A nanobody against a Bacteroidota HEPN domain protein

The starting design was a 119-residue nanobody set against a mostly helical patch on a HEPN domain-containing protein from Bacteroidota. Every structure and binding outcome here was computed, with none measured by experiment.

Target: MTDDYREYIGQWFEKADHDIIAAKSLIEIRPLILDVACFHCQQAVEKYLKAFLVYKEVDFEKTHNIRLLQNKCAAMDADFSQLDFKNLNTFAVDARYPDFISPSVEEAKEYLIIAEKIKELVISKVKLA

Starting nanobody: QVQLVESGGGLVQPGGSLRLSCAASGFKLFIYELYWVRQAPGKGPEWLSHMGRFRGNTKYTDSVKGRFTISRDNAKNTLYLQMNSLKPDDTAVYYCVAEGDDFEPSKYWGQGTQVTVSS

This is the structural model for those sequences.
């Protein structure tokens, strides 16, 4: 893997981790902004999966569909096949519109756990050093 | 400054060959989908070839398949079009196009290089 590839993947990791930090903060802040917190959880998952695909040199379309990205990752590494995102992908687009129903605190915390699990999995598989 | 600059065009006889180059500056090609497009006088643009971000994923329009070959050299930050068995109908201005990903959603066009195929 070239230095340019390593730097590019590192940028994906950095942006994904900023989404994790944002989600954590939004779950703690008052007033609670839980739909936005879950949006950032979805964004973190999306970015980590895309970073893994870049590492594996697998092309992917511009998409917010984390199930599609998961399927591509699972084709390269079966450990990705067991991931359950529940309804996280509904926050990719729909959460940005006023009529979207906000999740509960418990749901938002669950999605944060899912996002952190994806982070840990991808970091364990991708060698940047 | 972000730039794509084509070179290698010129006058060539039918049946001849040319190799076009497209040098990128201000950005790194390796994360871009790449295209060659030509525009003949009085005609609309024709999208000739596509190359995904990773090697081995290439597509060609029927009019050039088997005669033209798209390739890239990420170390030189350069895209190429090898043109063989040239015909008068291949006379056009040739453009390279780079289309970015989620981080760089821009589409960049070169300024074009003229290819003329005639006796």
């Amino acid at each position: 893997m070239t230095d340019d590839y390593r730097e590019y993947i590192g940028q994906w990791f950095e942006k994904a981790d900023h989404d994790i930090i944002a989600a954590k903060s939004l779950i703690e802040i008052r007033p609670l902004i839980l739909d936005v917190a879950c949006f950032h959880c979805q964004q973190a998952v999306e970015k980590y999966l895309k970073a893994f695909l870049v590492y594996k040199e697998v092309d992917f379309e511009k998409t917010h569909n984390i199930r599609l990205l998961q399927n591509k990752c699972a084709a390269m590494d079966a450990d990705f096949s067991q991931l359950d995102f529940k309804n996280l992908n509904t926050f990719a687009v729909d959460a940005r519109y006023p009529d979207f129903i906000s999740p509960s605190v418990e749901e938002a915390k669950e999605y944060l756990i899912i996002a952190e699990k994806i982070k840990e999995l991808v970091i364990s598989k991708v060698k940047l050093a | 400054q972000v730039q794509l600059v084509e070179s290698g065009g010129g006058l060539v006889q039918p049946g001849g060959s040319l190799r076009l180059s497209c040098a990128a500056s201000g950005f790194k090609l390796f994360i871009y989908e790449l295209y060659w497009v030509r525009q003949a006088p009085g005609k609309g643009p024709e999208w000739l070839s596509h190359m995904g971000r990773f090697r081995g994923n290439t597509k060609y329009t029927d009019s050039v398949k088997g005669r033209f070959t798209i390739s890239r050299d990420n170390a030189k930050n350069t895209l190429y079009l090898q043109m063989n068995s040239l015909k008068p109908d291949d006379t056009a201005v040739y453009y390279c196009v780079a289309e970015g990903d989620d981080f760089e959603p821009s589409k960049y066009w070169g300024q074009g290089t003229q290819v003329t195929v005639s006796s």

Numbering runs sequentially along each chain, without an antibody scheme. The nanobody's CDR1 lay against the target's Asp4, Tyr5 and Tyr8. CDR2 placed Phe54 between the target's Tyr5, Val54 and Glu57–Asp59 loop, while CDR3 put Phe103 against the target's Trp12. Each mutant was built on, and compared with, the best design so far, called the template.

1. F30Y, I31Y and D101S altered residues that all touched the target's Tyr8, with Phe30 also covering Asp4 and Tyr5. Predicted binding was weaker, and the mutant could not be placed reliably. Two tyrosines may have crowded CDR1, though the loss of Asp101's hydrogen bond could also have mattered.

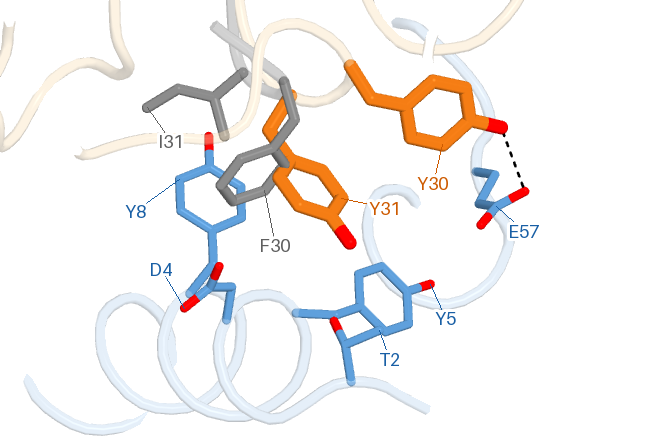
F30Y and I31Y near the target's Asp4, Tyr5 and Tyr8, with old side chains gray, new ones orange and target residues blue. Each close-up shows one of several predicted models, with close polar atoms joined by dashes; the description keeps to bonds found in a majority of the models.

2. G100D and D102L replaced a glycine whose backbone bonded to the target's Lys62, and an aspartate paired with its Lys50 but close to its Glu46. Predicted affinity was essentially unchanged, so the template stayed. In a shifted pose, Asp100 took over the hydrogen bond to the target's Tyr8, while Leu102 met Phe60 and bonded to Lys50 through its backbone. Gains and losses apparently cancelled.

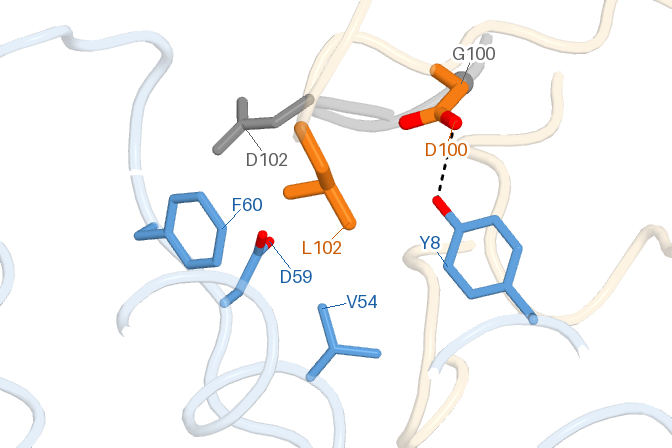
D102L and G100D near the target's Tyr8 and Phe60, with the old binder overlaid on the new pose.

3. N57D, D101Y and D102F changed an asparagine that grazed the target's Asp59 and the aspartates bonded to its Tyr8 and Lys50. Predicted binding held about level, and none was kept. Tyr101 lay on the target's Phe60 and Lys62 and bonded to the Glu61 backbone, perhaps offsetting the lost polar contacts. The other two new residues made little or no contact.

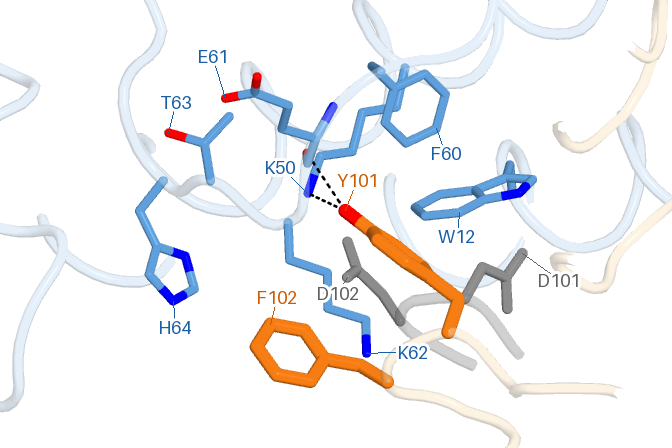
D101Y and D102F near the target's Lys50, Phe60, Glu61 and Lys62.

4. F103L and P105E changed the ring resting on the target's Gln11, Trp12 and Lys15, and a proline with no lasting contact. Predicted affinity rose, making this the template. Leu103 kept the same partners, Glu105 found none, and the binder's Asp101 now reached the target's Trp12. CDR3 may have settled differently without proline, but neither mutation could be credited alone.

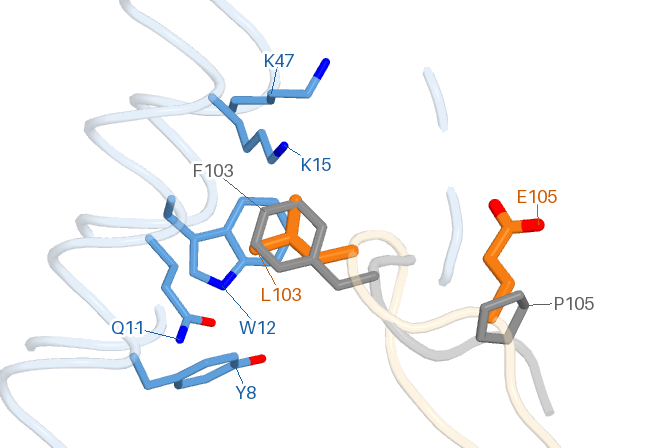
F103L and P105E, with the target's Gln11, Trp12 and Lys15.

5. R53F and F54N both fell in CDR2. Arg53 had bonded to the target's Asp59 and the Phe60 backbone, and Phe54 had nestled against its Tyr5, Val54 and Glu57–Asp59. The pair was predicted to impair binding severely, leaving no credible pose. Removing a salt bridge and a broad hydrophobic contact together probably left the loop unanchored.

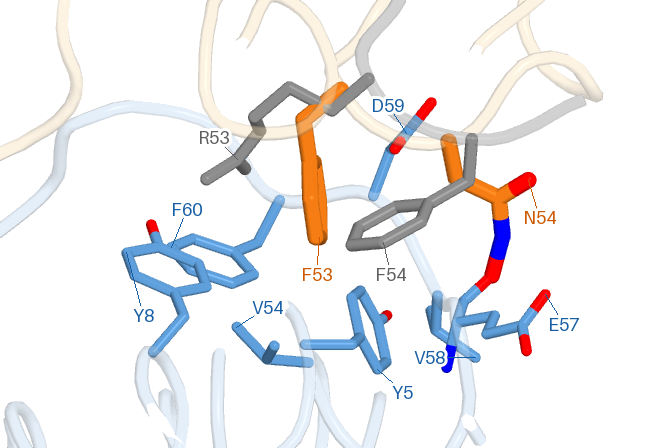
F54N and R53F near the target's Tyr5, Val54, Asp59 and Phe60.

6. I31V and L103V shortened the side chains on the target's Tyr8 and on its Gln11, Trp12 and Lys15, respectively. Predicted affinity fell sharply, and the mutant's position was uncertain. Each lost only one carbon, but valine at 103 may have been too short to reach the tryptophan.

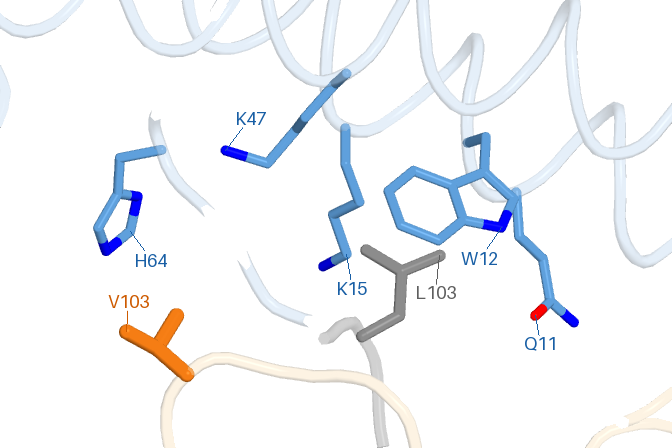
L103V near the target's Gln11, Trp12 and Lys15, with the mutant overlaid on the earlier pose.

7. G52D, F54G and L103Y changed a glycine brushing the target's Asp59, the CDR2 ring beside its Val54, and the leucine on its Trp12. Predicted binding was far weaker, with no dependable model of the complex. Deleting the ring and bringing an acid near the target's aspartate were both plausible causes, and the tyrosine's part was unclear.

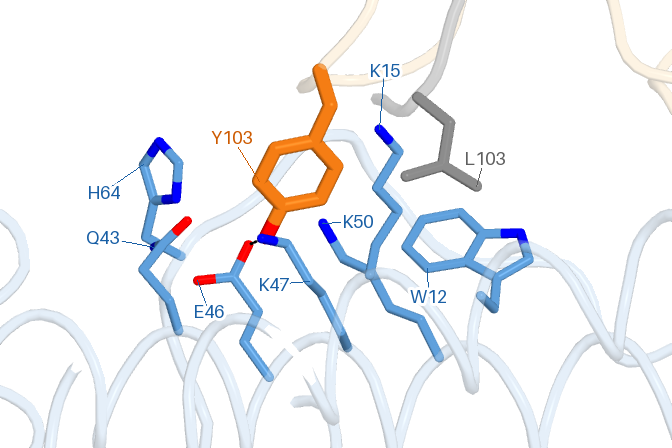
L103Y near the target's Trp12, Lys15, Glu46 and Lys47.

8. F30W and F54Y enlarged the two phenylalanines flanking the target's Tyr5. These conservative mutations were predicted to impair binding greatly, and no convincing pose emerged. Tryptophan may have been too bulky, or the new hydroxyl may have lacked room or a partner near the target's Val54.

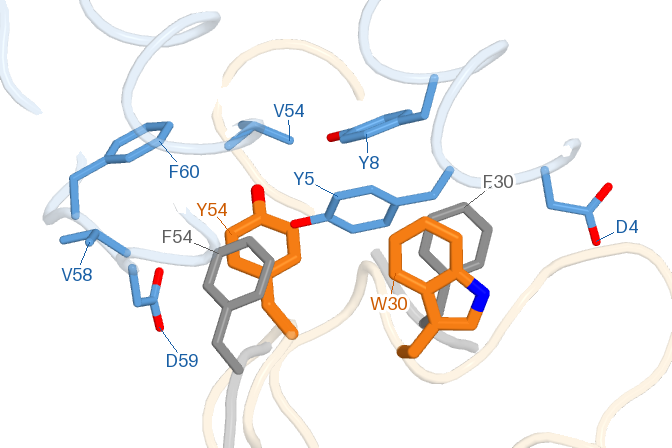
F54Y and F30W near the target's Tyr5, Tyr8 and Val54.

9. G100N, D101N and L103F reworked CDR3, where Gly100 had bonded to the target's Lys62, Asp101 had touched its Tyr8 and Trp12, and Leu103 had lain on its Gln11, Trp12 and Lys15. Predicted binding was stronger, and the mutant became the template. Phe103 added the target's Tyr8 to those partners, Asn100 grazed that tyrosine, and Asn101 leaned on Lys62. The binder's Asp102 now hydrogen-bonded to Tyr8, and its Glu105 formed a salt bridge with Lys62. The gain probably came from the loop rearranging as a whole.

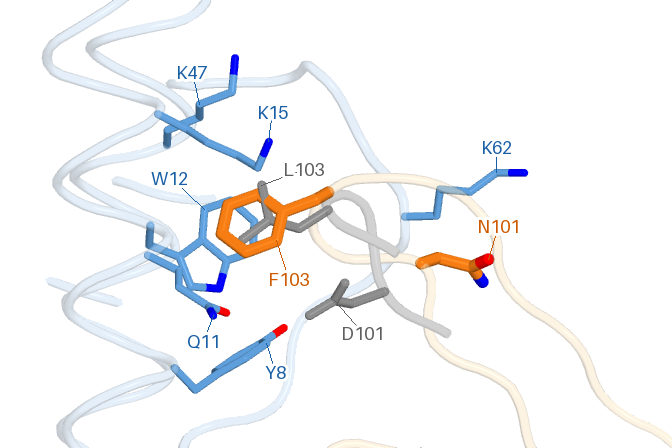
L103F and D101N near the target's Tyr8, Trp12 and Lys62.

10. D102L, F103L and E104D replaced two residues sharing the target's Tyr8 and Trp12, plus a glutamate without a steady partner. Predicted affinity fell. Leu102 moved to the target's Phe60, Leu103 touched Tyr8, Trp12 and Lys50, and Asp104 just reached Trp12. Both leucines had been tolerated earlier, so their cost seemed to depend on context, with Asp102 now having a hydrogen bond to Tyr8 to lose.

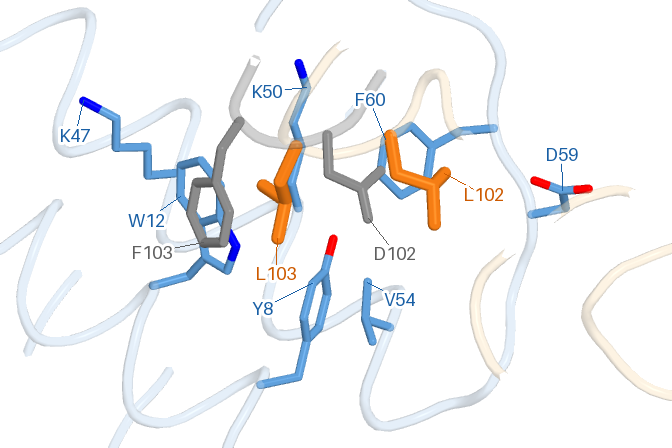
F103L and D102L near the target's Tyr8, Trp12, Lys50 and Phe60.

11. F30W, N101S and F103R changed the residues lying, in turn, on the target's Asp4 and Tyr5, on its Lys62, and around its Trp12. Predicted binding was much weaker, and the placement was unreliable. Arginine may have been repelled by the target's nearby Lys15, although Trp30 had also featured in an earlier drop.

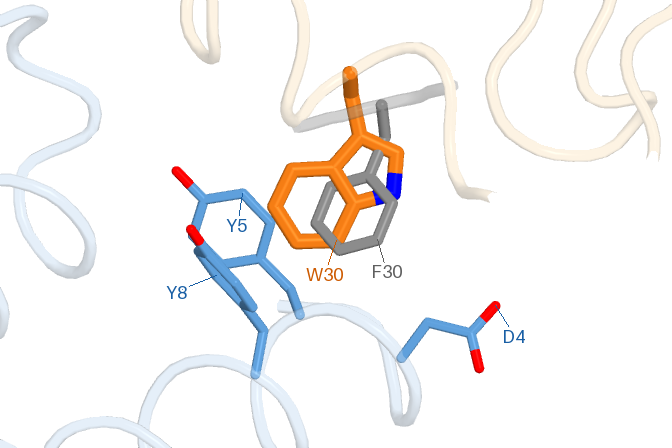
F30W beside the target's Asp4, Tyr5 and Tyr8.

12. F30E, F103G and E105D removed the rings on the target's Tyr5 and Trp12 and shortened the acid paired with its Lys62. Predicted affinity dropped steeply, with no trustworthy pose. Glycine presumably left the tryptophan uncovered, while Glu30 would have brought a like charge near the target's Asp4.

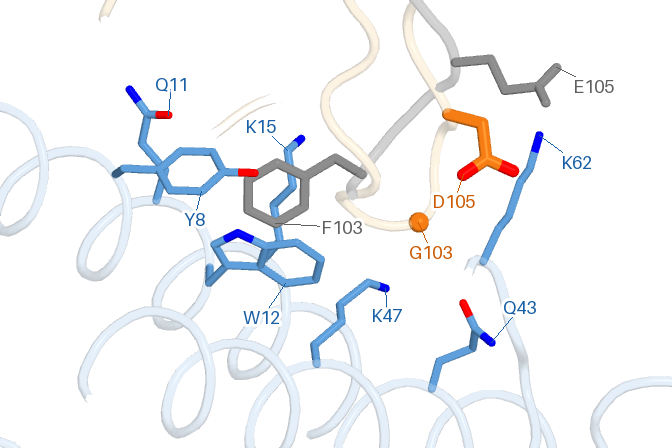
F103G and E105D near the target's Trp12, Lys15 and Lys62.

13. I31P, G52S and N101Y altered residues touching the target's Tyr8, Asp59 (faintly) and Lys62, respectively. Predicted binding barely moved, and the template was retained. Pro31 and Tyr101 kept their predecessors' partners. Ser52 hydrogen-bonded to the target's Asp59 while the binder's Arg53 lost its salt bridge there, which looked like an even exchange.

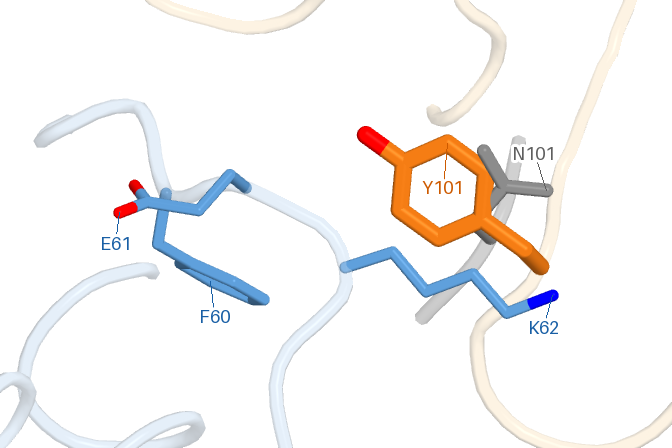
N101Y beside the target's Phe60, Glu61 and Lys62.

14. I31L and F54L replaced the isoleucine on the target's Tyr8 and the ring spanning its Tyr5, Val54 and Glu57–Asp59. The mutations were predicted to impair binding. Leu31 still met the target's Tyr8, but Leu54 no longer reached Val58 or Asp59, and the binder's Glu105 lost its salt bridge. Leucine probably filled too little of the ring's site.

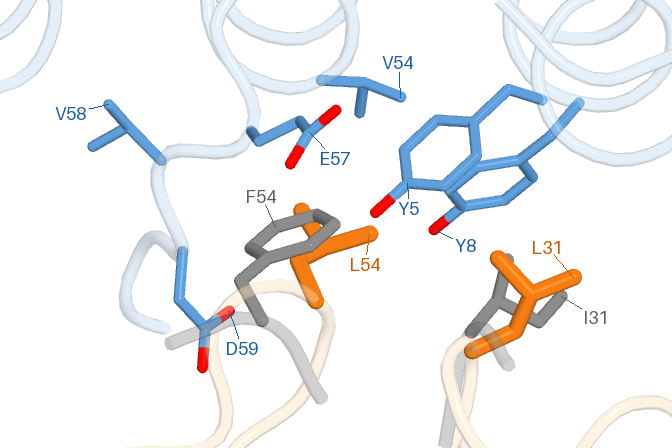
F54L and I31L near the target's Tyr5, Tyr8, Val54 and Val58.

15. F30A, I31L and G52S changed the ring on the target's Asp4 and Tyr5, the isoleucine on its Tyr8 and the glycine skimming its Asp59. Predicted affinity rose, and all three were carried forward. The Ala30 backbone bonded to the target's Tyr5, Leu31 covered both Tyr5 and Tyr8, and Ser52 had no stable partner. CDR3 gained contacts with the target's Lys47 and Lys50, although the binder's Lys28 and Arg53 lost their salt bridges. A small residue at 30 may have let CDR1 sit closer, but no mutant tested that alone.

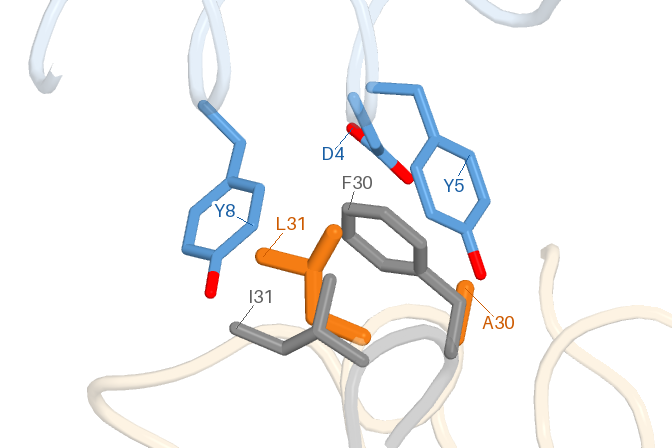
F30A and I31L against the target's Asp4, Tyr5 and Tyr8.

16. K28R, L31I and S106K replaced a lysine resting on the target's Asp4, the leucine on its Tyr5 and Tyr8, and a serine with no settled contact. Predicted binding was stronger, giving a new template. Arg28 restored the salt bridge to the target's Asp4, Ile31 spanned Asp4, Tyr5 and Tyr8, and the binder's Arg55 bonded to the Glu57 backbone. Lys106 found no steady partner, so a closer CDR1 fit seemed the likeliest explanation.

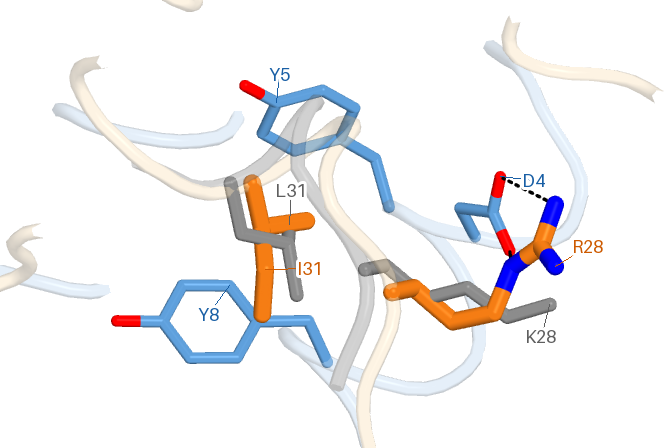
L31I and K28R against the target's Asp4, Tyr5 and Tyr8.

Mutant 16 was the best overall, with a confidently modelled interface and far stronger predicted binding than the start. It carried K28R, F30A, G52S, G100N, D101N, P105E and S106K.

Final nanobody: QVQLVESGGGLVQPGGSLRLSCAASGFRLAIYELYWVRQAPGKGPEWLSHMSRFRGNTKYTDSVKGRFTISRDNAKNTLYLQMNSLKPDDTAVYYCVAENNDFEEKKYWGQGTQVTVSS

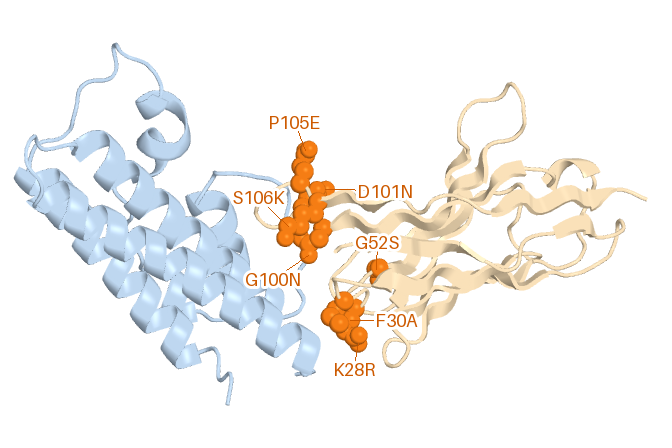
The final complex, with the target pale blue, the binder pale orange and side chains that differ from the start as orange spheres.

The predictions favored two hydrophobic anchors on the binder. Phe54 lay against the target's Tyr5, Val54 and Glu57–Asp59 loop, and every mutant that replaced it had weaker predicted binding. Position 103 covered the target's Trp12 with phenylalanine or, in some settings, leucine. In CDR1 the preferred set was Arg28 facing the target's Asp4, a small Ala30 with its backbone bonded to Tyr5, and an aliphatic Ile31 across Tyr5 and Tyr8. In CDR3, Asn100 and Asp102 supplied hydrogen bonds to the target's Tyr8, and Glu105 paired with its Lys62.

The predictions argued against tyrosine, tryptophan or glutamate at binder position 30, tyrosine or valine at 31, and glycine, valine, tyrosine or arginine at 103. All of these were tried alongside other mutations, so they are cautions about combinations more than verdicts on single side chains.